Design review of a minibinder against a Limosilactobacillus head-tail connector protein

Target, the head-tail connector protein: MADEQQISTEDMLDYLNLDETPENKAVVDVTLKASQSWLQSAINENLSASVLNADDDYITAVKALASAMFYDRTLANGVPLGVKMLITILQGRYDKWPNNQNIKDSDTKPTNSKM

Starting binder: SAELERFRAELEEARDSPEAHERVIEEVRRSSALSPLQREMFVALGRNAESLEEGVETQIAFLDLLIPWAAQ

All structures and binding outcomes here were computed, and none was measured.

Round 1. Relative to the starting design, the initial reference, changing binder glutamine 38 to glutamate and threonine 58 to isoleucine weakened the predicted interaction. Ile58, on helix 4, kept threonine's contact with target Lys33 and added target Val30, while position 38, on helix 3, still only grazed target Thr74. However, binder Trp69 lost its packing against target Arg73, which may have outweighed the gain.

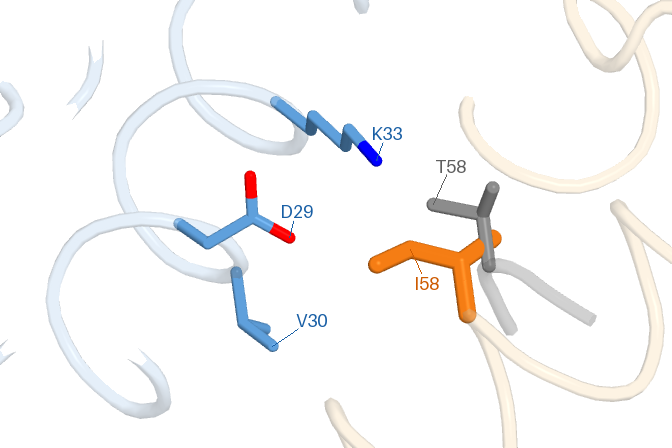
Binder threonine 58 to isoleucine, with the old side chain gray, the new one orange, and target Asp29, Val30 and Lys33 blue. In every panel, a dashed line is a polar contact in that particular model; only those that persist from model to model count as bonds in the text.

Round 2. Checked in silico, alanine 44 to glutamate with leucine 65 to lysine looked like a large downgrade, and the binder could not be placed reliably. Ala44, on helix 3, had rested against target Ser37, and Leu65, on helix 4, against target Val27, Val30 and Arg73. Lysine probably suited neither the nonpolar valines nor the positive arginine, though Glu44 may also have contributed.

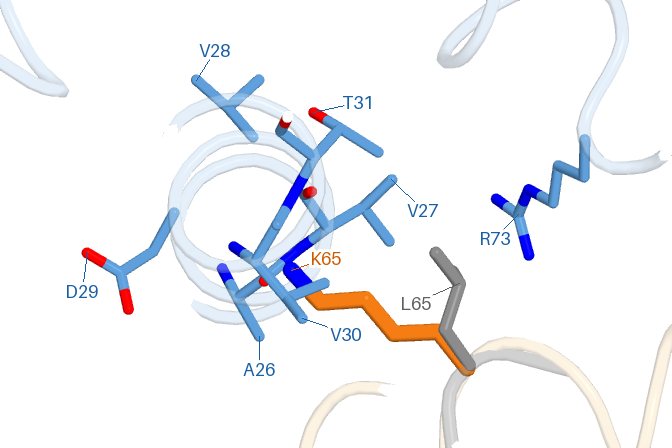
Binder leucine 65 to lysine, overlaid on the reference pose, near target Val27, Val30 and Arg73.

Round 3. Predicted binding after leucine 37 to isoleucine and alanine 44 to tryptophan deteriorated sharply, leaving no dependable model of the complex. Leu37, on helix 3, had packed against a hydrophobic patch formed by target Trp38, Leu75 and Val79. Isoleucine branches closer to the backbone and may have fitted it poorly, or tryptophan may have been too bulky beside target Ser37.

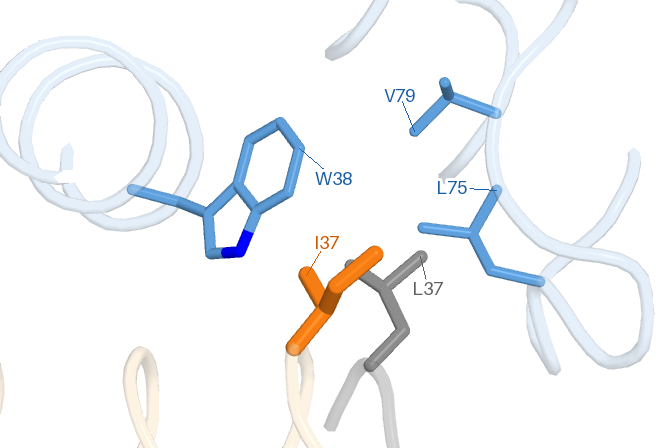
Binder leucine 37 to isoleucine, with target Trp38, Leu75 and Val79.

Round 4. Relative to the reference, leucine 45 to phenylalanine with phenylalanine 62 to tryptophan made the predicted interaction far weaker, and the binding geometry became uncertain. Leu45, on helix 3, had lain against target Lys33, Ala34 and Ser37, and Phe62, on helix 4, against target Val30 and Ala34. Enlarging both side chains over the same alanine plausibly crowded the helices apart.

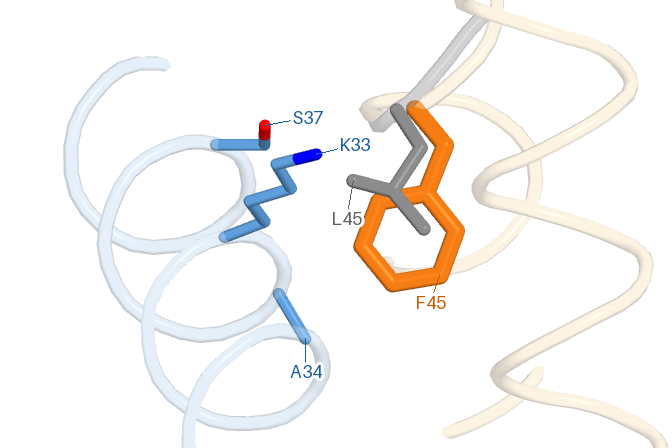
Binder leucine 45 to phenylalanine, with target Lys33, Ala34 and Ser37.

Round 5. Glutamine 38 to glutamate with alanine 44 to glycine was computed to be a downgrade. Glu38 now packed against target Thr74, and Gly44 replaced alanine's packing on target Ser37 with a backbone hydrogen bond. Elsewhere, binder Met41 lost contact with target Leu75, and binder Thr58 with target Lys33. Glycine may have loosened helix 3, but Glu38 had also been part of the loss in round 1.

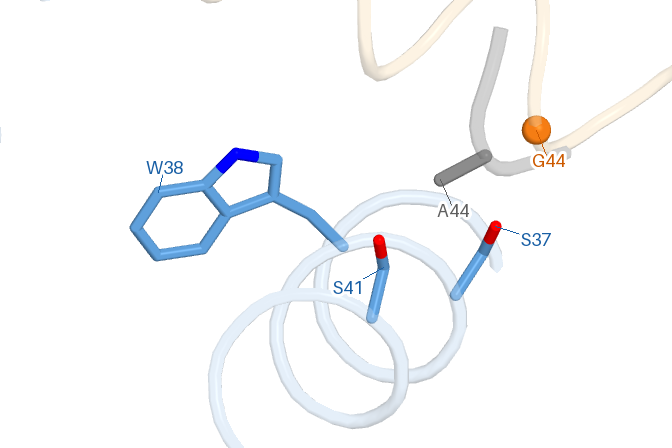
Binder alanine 44 to glycine, with target Ser37, Trp38 and Ser41.

Round 6. Modelled binding after asparagine 48 to methionine and phenylalanine 62 to methionine fell steeply, and no convincing complex emerged. Asn48, on helix 3, had hydrogen-bonded to the backbone of target Ser37 and to target Ser41, a role methionine is poorly equipped to fill. The second substitution also removed the rigid ring from target Val30 and Ala34.

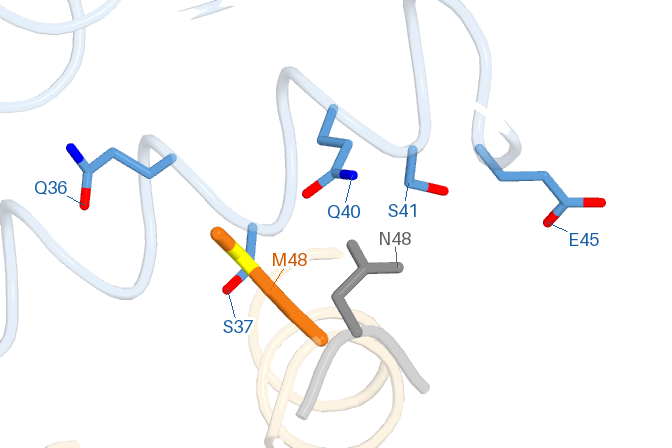
Binder asparagine 48 to methionine, with target Ser37, Gln40 and Ser41.

Round 7. Against the reference, glutamate 40 to glutamine with leucine 45 to glutamate gave a much weaker predicted interaction, with the binder's placement unresolved. Glu40, on helix 3, had hydrogen-bonded to target Trp38, which glutamine could in principle also do. The likelier cost was a charge where leucine had covered target Ala34, even with target Lys33 nearby.

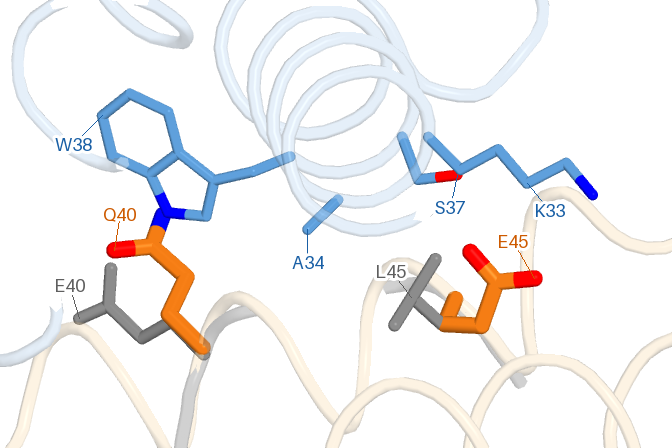
Binder leucine 45 to glutamate and glutamate 40 to glutamine, overlaid on the reference pose, with target Lys33, Ala34, Ser37 and Trp38.

Round 8. Checked in silico, arginine 47 to lysine with leucine 66 to glutamine looked like an upgrade, and this design became the reference. Position 47, on helix 3, had no consistent target contact with either residue. Position 66, on helix 4, only brushed target Arg73 before and after. A polar amide may have suited that edge better, but the contacts did not explain the gain.

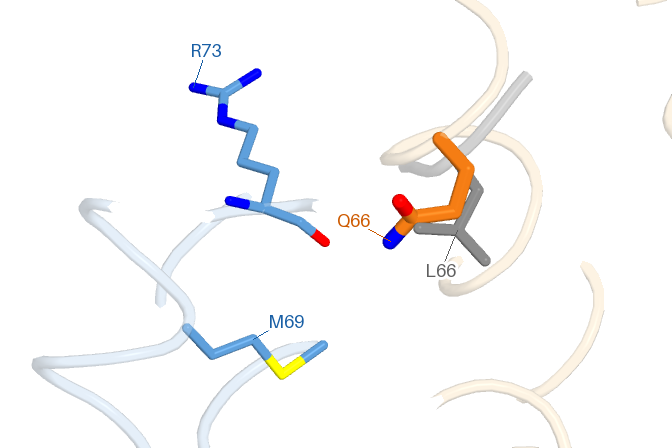
Binder leucine 66 to glutamine, with target Met69 and Arg73.

Round 9. Predicted binding after leucine 37 to alanine and asparagine 48 to glutamine deteriorated greatly, and no trustworthy arrangement was found. Alanine was probably too short to cover target Trp38, Leu75, Gly78 and Val79 as leucine had in the reference. Glutamine kept the amide, but its extra carbon may have misaligned the hydrogen bonds to target Ser37 and Ser41.

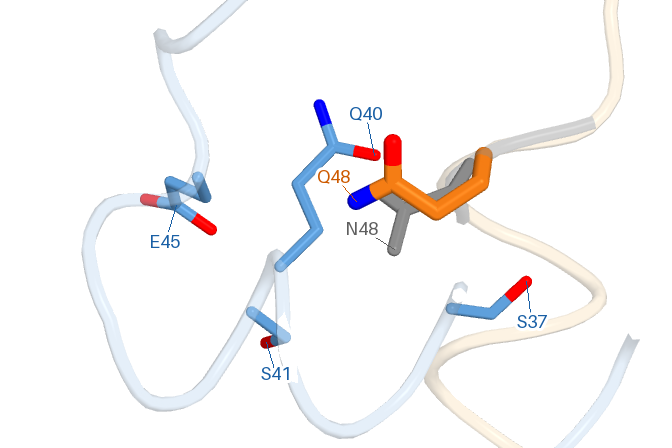
Binder asparagine 48 to glutamine, with target Ser37, Gln40 and Ser41.

Round 10. Relative to the reference, glutamate 40 to tyrosine with leucine 65 to glutamate made the computed interaction far weaker, and its geometry doubtful. Tyrosine replaced the carboxylate that had bonded to target Trp38, while Glu65 brought a charge to the site on target Val27 and Val30. Together with round 2, this suggested that either charge was unwelcome there, despite neighbouring target Arg73.

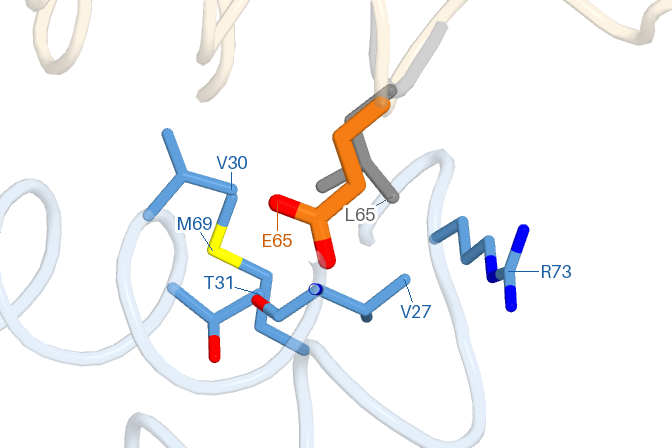
Binder leucine 65 to glutamate, overlaid on the reference pose, with target Val27, Val30 and Arg73.

Round 11. Alanine 44 to glutamine with leucine 65 to glutamine was predicted to be a major downgrade. Gln44 touched target Ser41 as well as Ser37, and Gln65 stayed on target Val27 and Val30 while forming a backbone hydrogen bond with target Arg73. However, binder Asn48 lost its bond to target Ser41, and binder Met41 and Thr58 lost target Leu75 and Lys33, respectively. The new contacts apparently came at the expense of the overall fit.

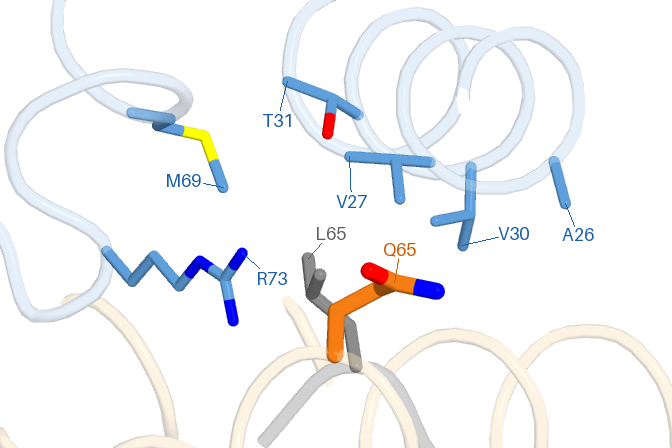
Binder leucine 65 to glutamine, with target Val27, Val30 and Arg73.

Round 12. Modelled binding after alanine 44 to glutamine and asparagine 48 to leucine dropped heavily, with no credible placement of the binder. Both original residues had met target Ser37. Leucine resembles asparagine in shape, but its side chain cannot hydrogen-bond to that residue or to target Ser41. The longer Gln44 may have added crowding.

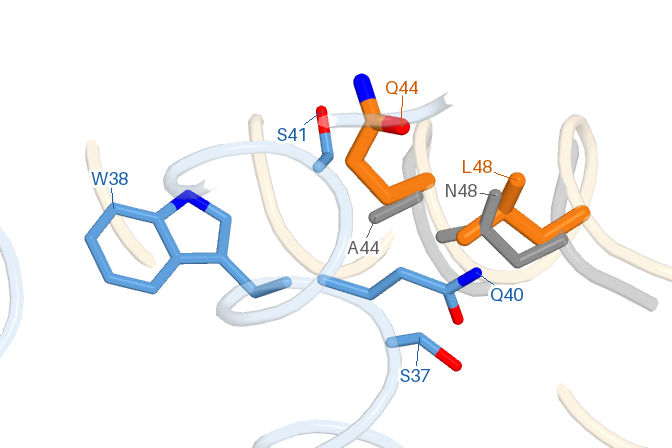
Binder alanine 44 to glutamine and asparagine 48 to leucine, with target Ser37, Trp38, Gln40 and Ser41.

Round 13. Compared with the reference, phenylalanine 7 to isoleucine with glutamine 38 to leucine made the predicted interaction stronger, and both were carried forward. Position 7, on helix 1, made no lasting target contact either way. In the reference, Gln38 had packed on target Thr74 and hydrogen-bonded to the backbone of target Arg73; leucine kept only the packing. Nonpolar contact may have mattered more than that bond, although Ile7 could have helped through the binder's fold.

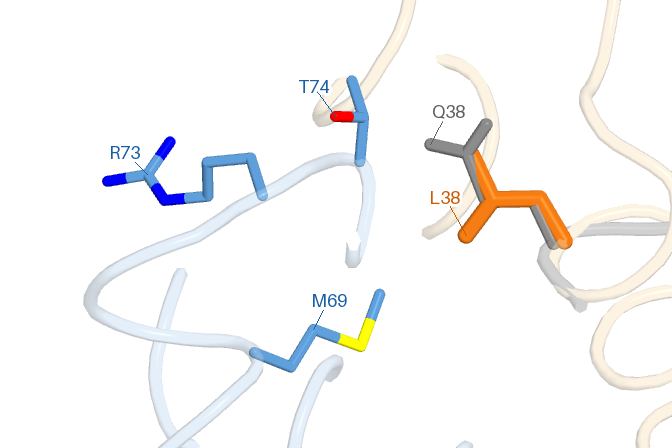
Binder glutamine 38 to leucine, with target Met69, Arg73 and Thr74.

Round 14. Checked in silico, glutamate 40 to leucine with glutamine 66 to methionine looked like a downgrade. Glu40 had hydrogen-bonded to target Trp38, and Gln66 by now to the backbone of target Arg73; their replacements only skimmed these residues and, for Met66, target Met69. Binder Ala61 and Phe62 also lost target Val30 and Met69, respectively. New contacts from binder Ser35, Leu38 and Ala44 to target Thr74, Leu75 and Trp38, in that order, apparently did not compensate.

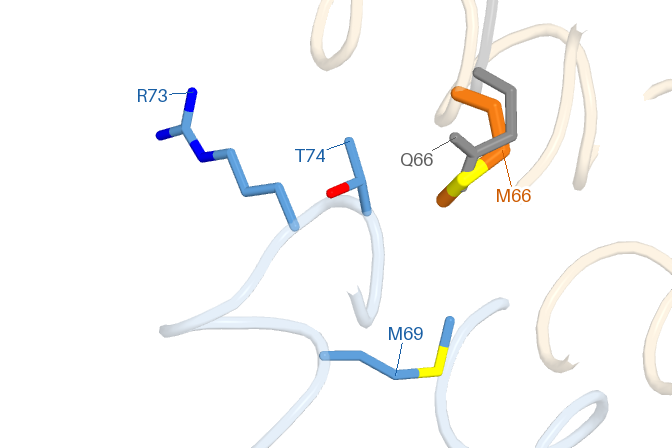
Binder glutamine 66 to methionine, with target Met69, Arg73 and Thr74.

Round 15. Predicted binding after leucine 45 to isoleucine and alanine 61 to valine deteriorated. Ile45 kept target Ala34 and Ser37 but no longer reached target Lys33. Val61, on helix 4, touched target Val30 just as alanine had, and binder Ala44 gained target Trp38. The lost reach may have mattered, as may the lower helix preference of both beta-branched residues.

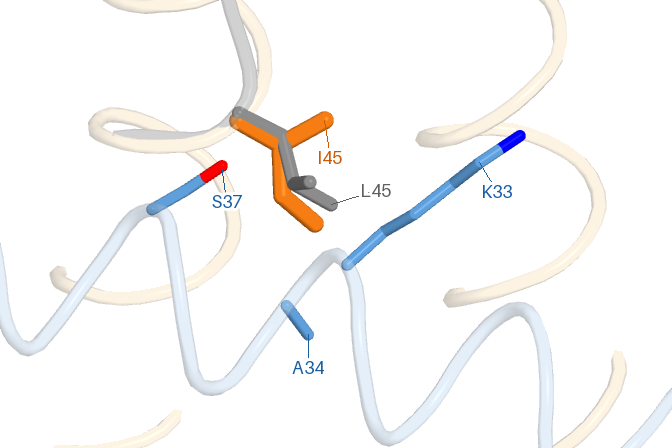
Binder leucine 45 to isoleucine, with target Lys33, Ala34 and Ser37.

Round 16. Relative to the reference, aspartate 16 to glycine with alanine 20 to glycine strengthened the predicted interaction, and both were kept. Neither position 16, in a loop, nor position 20, on helix 2, had a persistent target contact before or after. Any effect was presumably indirect, since the contacts offered no explanation.

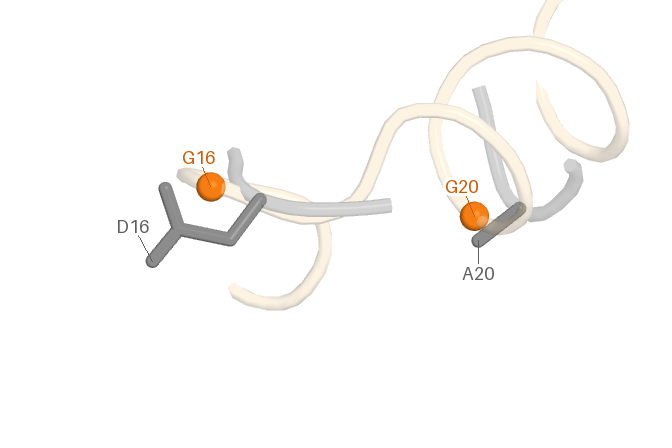
Binder aspartate 16 to glycine and alanine 20 to glycine, with no target residue near enough to draw.

The round 16 design was the best overall, with a confidently modelled interface and far better predicted binding than the start. It carried Ile7, Gly16, Gly20, Leu38, Lys47 and Gln66.

Final binder: SAELERIRAELEEARGSPEGHERVIEEVRRSSALSPLLREMFVALGKNAESLEEGVETQIAFLDLQIPWAAQ

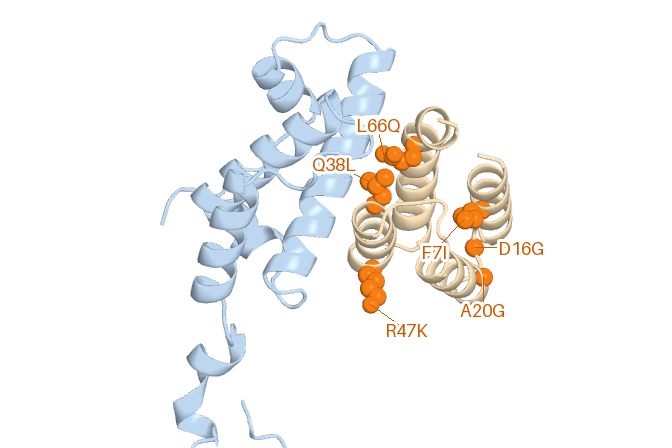
The final complex, with the target pale blue, the binder pale orange, and side chains that differ from the start as orange spheres.

The predictions favored keeping the nonpolar face of binder helices 3 and 4 intact, though paired substitutions left every individual effect an inference. That meant Leu37 on target Trp38, Leu75 and Val79; Leu45 on target Lys33, Ala34 and Ser37; Phe62 on target Val30, Ala34 and Met69; and Leu65 on target Val27, Val30 and Arg73. Binder Met41, on target Trp38, Leu65, Met69 and Leu75, and binder Trp69, on target Arg73, belonged to this face but were never varied. Small alanines were preferred at binder positions 44 and 61, and threonine at 58.

Around that face, the predictions favored hydrogen-bonding side chains: binder Asn48 for target Ser37 and Ser41, Glu40 for target Trp38, and Gln66 for the backbone of target Arg73. Leucine suited binder position 38, against target Thr74. The changes to avoid were charged or polar residues at binder position 65, a charge at 45, larger rings at 45 and 62, and any of the tested replacements for Leu37, Glu40, Ala44 or Asn48. Every predicted gain came from substitutions at the rim or away from the target, with the central contacts preserved.